Biochemist: The target is a dioxygenase from Pseudomonadaceae: MADFESICGYHAHVYFMTSEQEQTAQWIRSQIAERYPDVRIGRWHERPVGPHSQPMYQLAFSVADMPSVLPWLMCNQRGLSILIHPETRDAYREHAEYAAWLGTPLPLNLGALPRTTS

The starting nanobody, numbered sequentially along its chain, is: EVQLVESGGGLVQPGGSLRLSCAASGFTFSRYVMAWFRQAPGKEREFVAESASPDDTLYGASVVGRFTMSRDDSKNTVYLQMNSLRAEDTAVYYCAARLKSSIFNKYEYWGQGTLVTVSS

Predicted structure:
């Protein structure tokens, strides 16, 4: 059984491709910034980076904010794909094994991720 | 001995720009997440930005889109480019460091701070 106590936070990755999806993704980003001021907001990536196969941005939020941020994203994803995973010390497992998807799951380039030795 | 030394603070008009630097020594820079925090008089310290690597940067909601943090591991230095400054950005700005391998987001090293005043 995995130990919850090693989770130090969560990431959400909001993906977009079309112009309409960009508008929705920007709306989500501004709403999160206004409603949840302790959420940390990553750069807007207009081209794929790391394991991500599409443009996206990252949101980072605490364990304490999870019960507020996640339901809001669930209710307001508006057809976008959103990857949610815990923050641990093992980036590969976070994206490969601990991933949850809102909307349509997207392929990830897991080979771009380091594996943390145990 | 670990040292974090901020510089670049000063007086600037609303709408202006300013660039802060933080020089780090006494630890293996590539093992650390570097960050900027700020504290205005009478307020709690506020997260501004953090960078685990040159391509991995997160921002506080109040500064995203206006501030850009960068990191130069070859010089053990981080920067904060502050654009479109507002009166509410007035604060003492602190550089901080925490281990990447820590599962807690607690910063263990702090600089002495540099004052930024945004006033006409």

The structures and binding effects here are model predictions, so experiments might show something different.

Which way does affinity move with V33→R in CDR1 and I103→F in CDR3?

Structural biologist: Upward, by prediction, so both carry forward. R33 grazes target E87, where valine had no steady contact. Position 103 shifts from target R89 to C8, while binder S101 takes over R89 and F104 makes a backbone hydrogen bond with C8. This resettling of CDR3 may explain the gain.

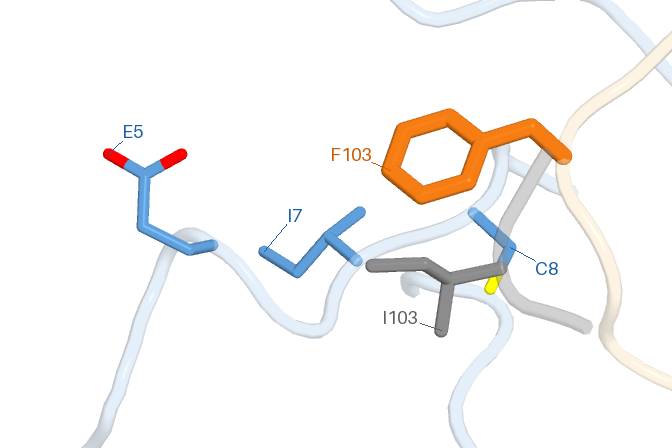
I103→F near target E5, I7 and C8, with the old side chain gray (overlaid on the new pose), the new orange and the target blue. These views use one predicted model apiece and draw its polar contacts as dashes; the text counts only contacts that most of the models share.

Biochemist: Would a variant with D55→E and L58→I in CDR2, plus Y107→V in CDR3, outcompete the best design so far?

Structural biologist: No, it is predicted to lose badly. E55 only brushes the target. Isoleucine keeps leucine's packing on target R40 but loses Q58 and A60. Valine cannot make tyrosine's hydrogen bond to R40, and binder E50 loses its salt bridge there, so poorer support for that arginine is a likely cost.

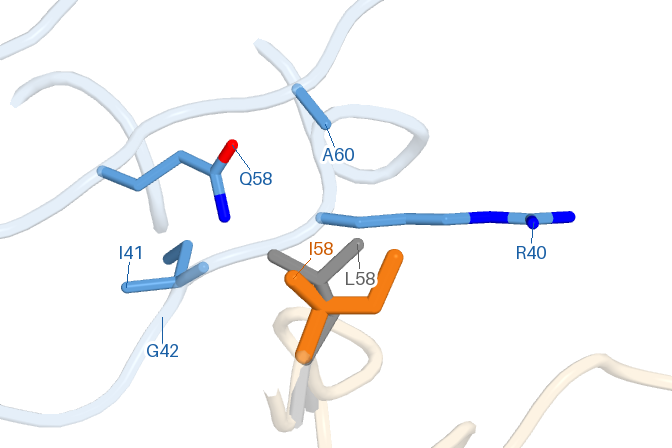
L58→I beside target R40, Q58 and A60.

Biochemist: What is your verdict on T57→V, L58→Y and S101→N?

Structural biologist: Unfavourable; predicted binding falls. V57 gains packing and a backbone hydrogen bond with target R43. Y58 adds target I41 and G42 to leucine's partners and hydrogen-bonds to Q58, while N101 lies against R89 as serine did. These richer contacts don't explain the decline.

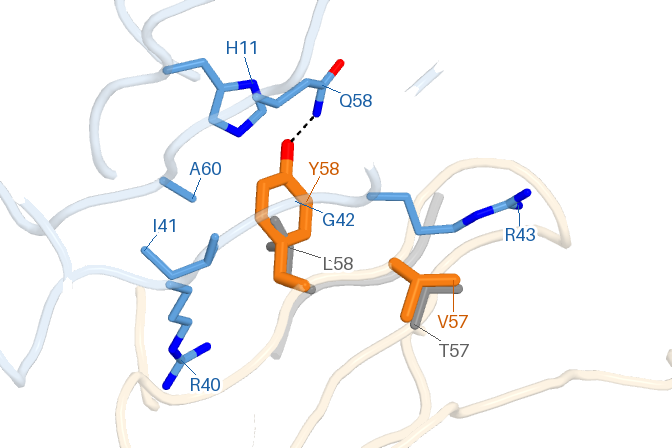
L58→Y and T57→V near target R40, R43 and Q58.

Biochemist: I only have budget for improvements. Does K100→R with S101→G, both in CDR3, qualify?

Structural biologist: It does; predicted binding rises, and we keep both. R100 skims target E87, T88 and R89, where lysine had no steady partner. G101 trades packing on R89 for a backbone hydrogen bond to E87. Binder R98 also gains a salt bridge with E87, and F104 a backbone hydrogen bond to target R40. Glycine's flexibility may let the loop settle closer.

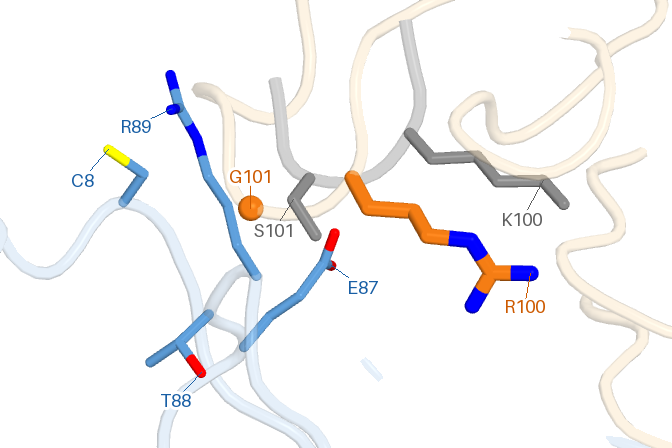
S101→G and K100→R near target E87, T88 and R89.

Biochemist: True or false: R100→K with F104→L changes binding very little.

Structural biologist: True, as modelled, and the best design so far stays. Lysine makes arginine's light contacts. Leucine gives up phenylalanine's packing on target G9, A60 and S62, but keeps R40, F61 and the backbone hydrogen bond to R40, which may suffice here.

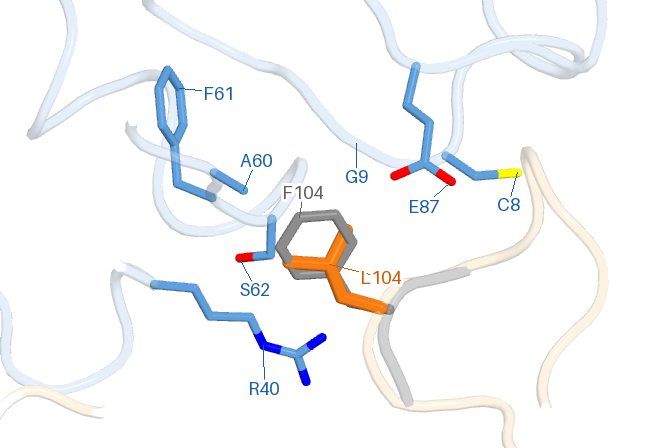
F104→L beside target R40, A60, F61 and S62.

Biochemist: Where does affinity go with G101→K and F103→L?

Structural biologist: Down, in the prediction. L103 still rests on target C8. K101 lies against target R89, another positive residue, in place of glycine's backbone hydrogen bond to E87, plausibly a poor exchange. Binder D55 also loses its packing on target V49.

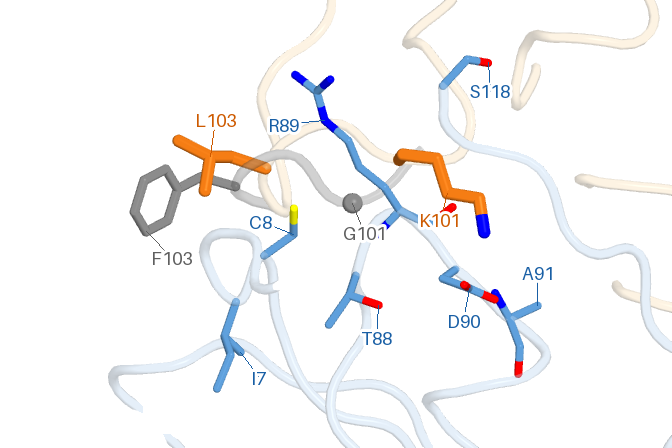
G101→K and F103→L near target C8 and R89.

Biochemist: Would R33→V, S102→Y and F103→S together beat the best design so far?

Structural biologist: Yes, they are predicted to, and all carry forward. Restoring V33 gives up a salt bridge with target E87, and S103 only grazes C8, where phenylalanine packed. But Y102 packs on target R89, where serine merely brushed C8 and E87, and aromatic rings suit arginine's flat face. Binder R100 now lies against E87 and hydrogen-bonds to the T88 backbone. No single change can take the credit.

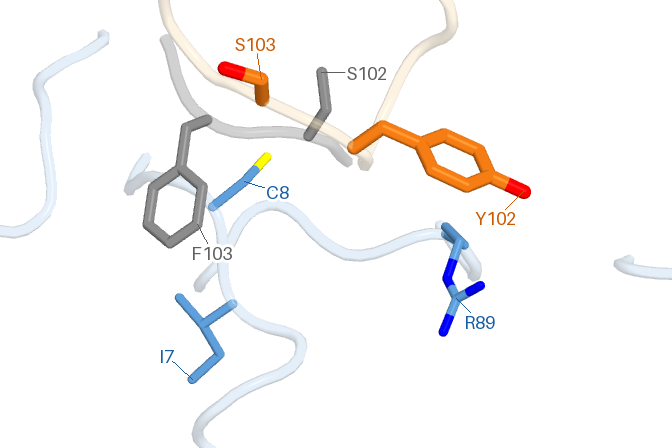
S102→Y and F103→S near target C8 and R89.

Biochemist: How do you judge R98→I with R100→T?

Structural biologist: Unfavourably; computed binding drops. I98 removes a positive charge near target R40, but also the salt bridge with E87. T100 loses arginine's contacts with E87 and T88 and its salt bridge with helical E94. Backbone hydrogen bonds from binder G101 and F104 go too. This acidic patch seems to want long, positive side chains.

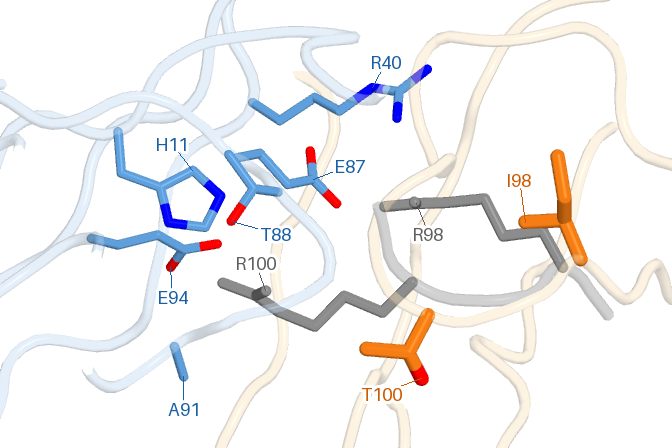
R100→T and R98→I near target R40, E87, T88 and E94.

Biochemist: Does E50→I with D56→L and F104→W earn a place in my budget?

Structural biologist: No; predicted binding falls steeply, and the variant has no reliable pose. In CDR2, E50 formed a salt bridge with target R40 and D56 a hydrogen bond to Q58, which hydrocarbon side chains cannot do. Tryptophan might also crowd phenylalanine's site, but that is conjecture.

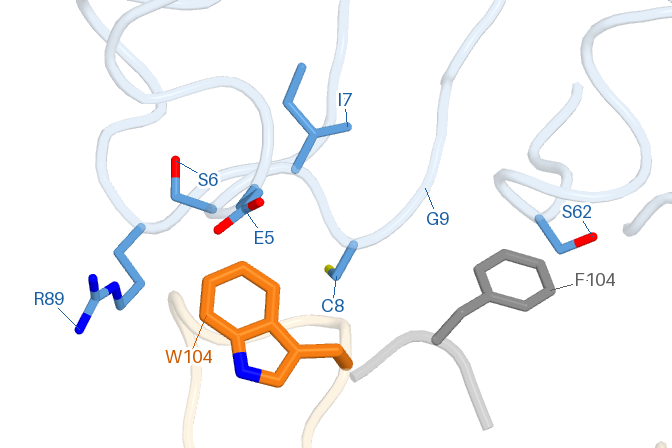
F104→W near target C8, G9 and S62, with the variant laid onto the earlier design's pose.

Biochemist: True or false: L58→F with R100→K makes little difference.

Structural biologist: False; modelled binding deteriorates sharply. F58 adds target H11 and G42 to leucine's partners. But K100 has no steady contact, and binder R98 and G101 lose their bonds to target E87. Lysine was tolerated when R100 only skimmed the surface; now there seems to be a network to lose.

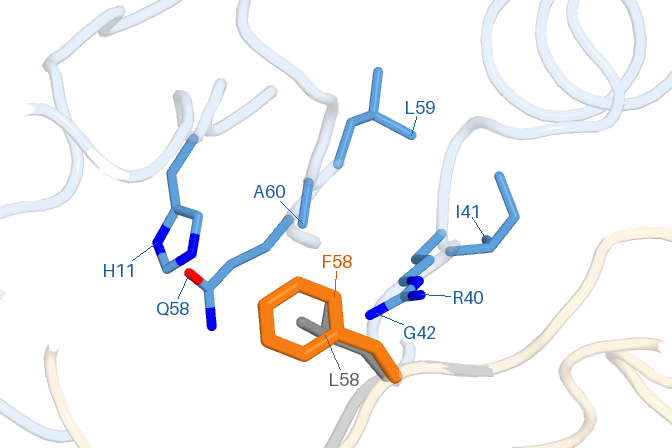
L58→F beside target H11, R40, Q58 and A60.

Biochemist: Which direction does affinity take with D55→S and F104→L?

Structural biologist: Far downward, by prediction. S55 loses only a glancing contact with target H45. L104 leaves target R40, A60, F61 and S62 for C8, and binder R100 loses E87, T88 and E94. Leucine stayed on R40 and F61 in the earlier design, so its effect may depend on the surrounding loop.

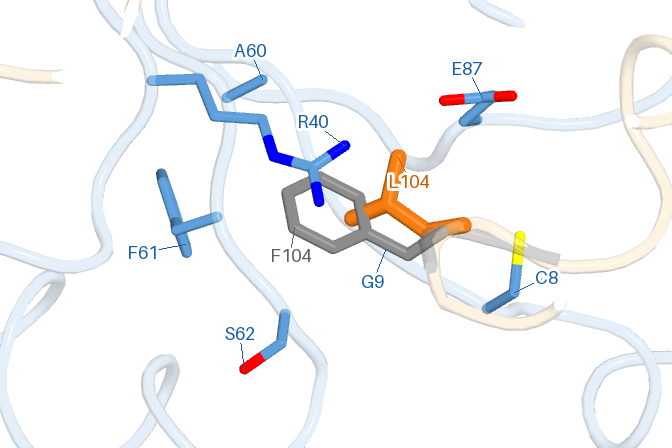
F104→L near target C8, R40, F61 and S62.

Biochemist: Would R98→K with S103→R outcompete the best design so far?

Structural biologist: No, it is expected to lose. K98 remains near the positive charge of target R40 without the compensating salt bridge to E87. R103 grazes target C8 just as serine did, and binder R100 loses its partners. Charge alone appears insufficient at 98.

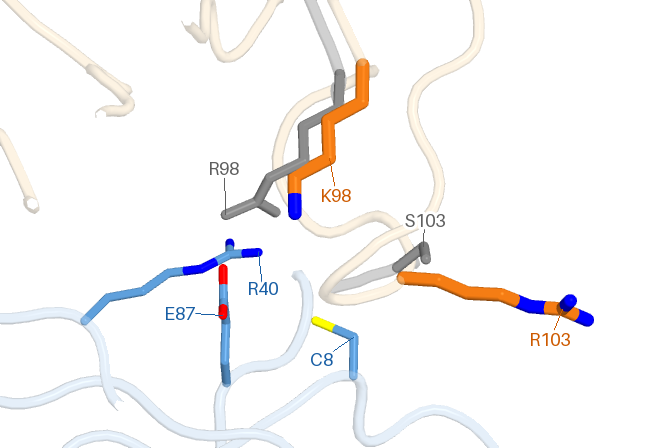
R98→K and S103→R near target C8, R40 and E87.

Biochemist: And your verdict on D56→N with R100→K?

Structural biologist: Unfavourable; predicted binding declines. N56 only brushes target Q58, where aspartate made a hydrogen bond. K100 again finds no steady partner, and binder G101 loses its bond to target E87. Arginine's broad guanidinium group probably spans E87, T88 and E94 better than lysine's amine.

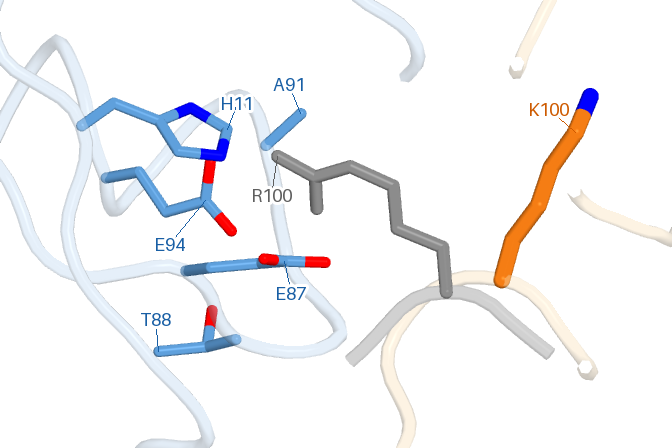
R100→K near target E87, T88 and E94.

Biochemist: Is D55→T with L58→T worth paying for?

Structural biologist: No; computed binding goes down. T55 grazes target H45 as before. Smaller, more polar T58 gains target G42 but loses A60, perhaps filling leucine's site less well. Binder Y102 gains a hydrogen bond to target R89, and F104 packing on C8 and G9, apparently without compensating.

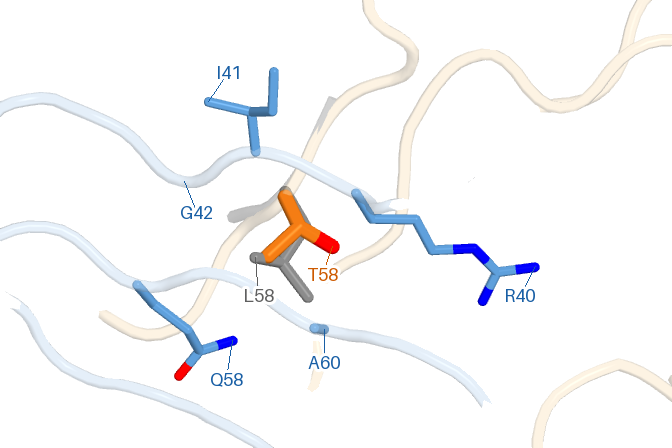
L58→T beside target R40, G42 and A60.

Biochemist: True or false: Y59→W in CDR2 with N105→E in CDR3 leaves binding much the same.

Structural biologist: False; it is predicted to be much weaker. W59 keeps the backbone hydrogen bond with target I41 and adds packing on G42 and R43. But E105 bonds to target S62 instead of asparagine's partner, R40, and binder E50 stops packing on R40. Loosening the hold on that arginine may outweigh the additions.

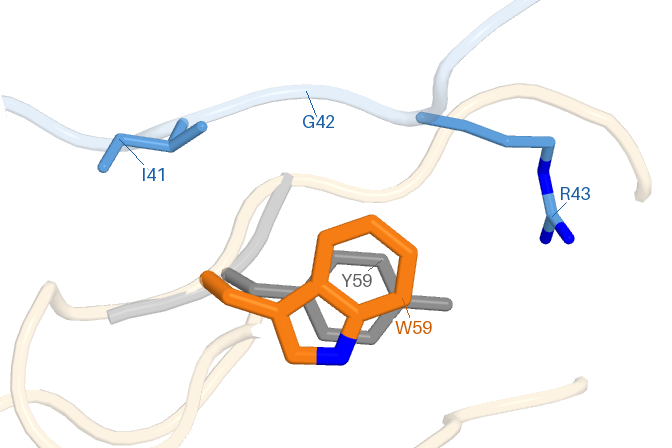
Y59→W beside target I41, G42 and R43.

Biochemist: How does affinity move with L58→T and Y102→G?

Structural biologist: Steeply down, as modelled. T58 again misses target A60, and G102 has no ring to lay on R89. Binder R100 stops packing on target E87, and F104 loses its backbone bond to R40. The fall exceeds that of the other L58→T trial, suggesting that the tyrosine matters.

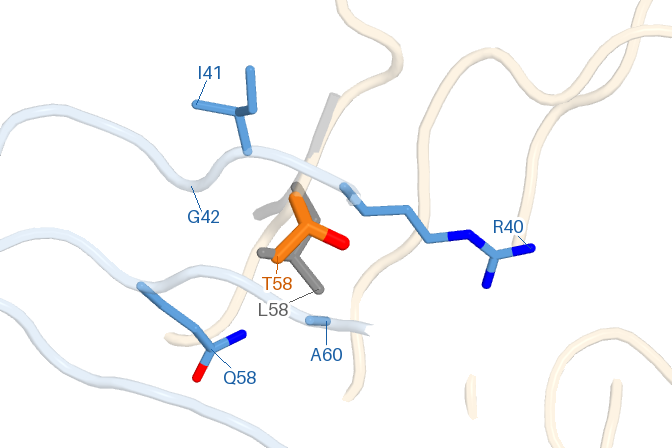
L58→T near target I41, Q58 and A60.

Biochemist: Could Y102→A with S103→G beat the best design so far?

Structural biologist: No, it is predicted to trail. G103 brushes target C8 like serine, while A102 loses the packing on R89. Binder R100 again stops packing on target E87, so the tyrosine may also brace the loop.

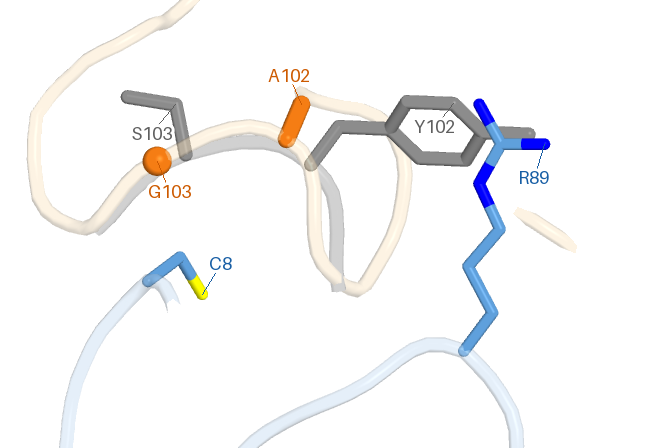
Y102→A and S103→G near target C8 and R89.

Biochemist: What verdict do Y59→W, Y102→K and F104→Y get?

Structural biologist: Strongly unfavourable, by prediction. W59 again adds target G42 and R43, but K102 leaves R89, possibly repelled by its charge. Y104 loses target A60 and the backbone bond to R40, perhaps because its hydroxyl fits poorly. Binder D56 also loses its hydrogen bond to target Q58.

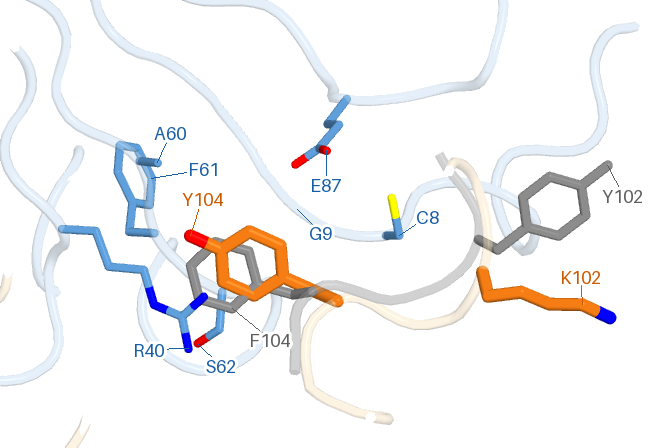
F104→Y and Y102→K near target R40, A60 and F61.

Biochemist: Which design is best overall?

Structural biologist: The one from the seventh trial, predicted to bind far better than the start, with a confidently modelled interface. Its net changes are K100→R, S101→G, S102→Y and I103→S: EVQLVESGGGLVQPGGSLRLSCAASGFTFSRYVMAWFRQAPGKEREFVAESASPDDTLYGASVVGRFTMSRDDSKNTVYLQMNSLRAEDTAVYYCAARLRGYSFNKYEYWGQGTLVTVSS

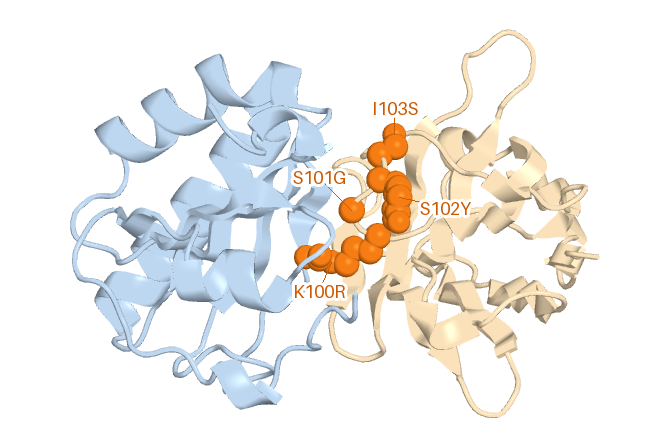
The whole final complex, with the target pale blue, the binder pale orange and side chains that differ from the start as orange spheres.

Biochemist: So what does this target want from a binder?

Structural biologist: The predictions favor surrounding target R40 with an acid at binder position 50, packing from framework F47, L58 and F104, and a hydrogen bond from N105. In CDR2, they favor D56 bonding to target Q58, leucine at 58 reaching A60, and Y59 pairing its backbone with I41. In CDR3, they favor arginines at 98 and 100 for target E87 and E94, glycine at 101, and tyrosine at 102 against R89. Position 103 needs no bulk in this loop.

They argue against swapping those arginines for lysine, removing the ring at 102, or making the polar CDR2 contacts hydrophobic. Larger aromatics at 58 or 59 add contacts, yet every variant carrying one is predicted to bind worse. Since the changes come in groups, each preference remains an inference.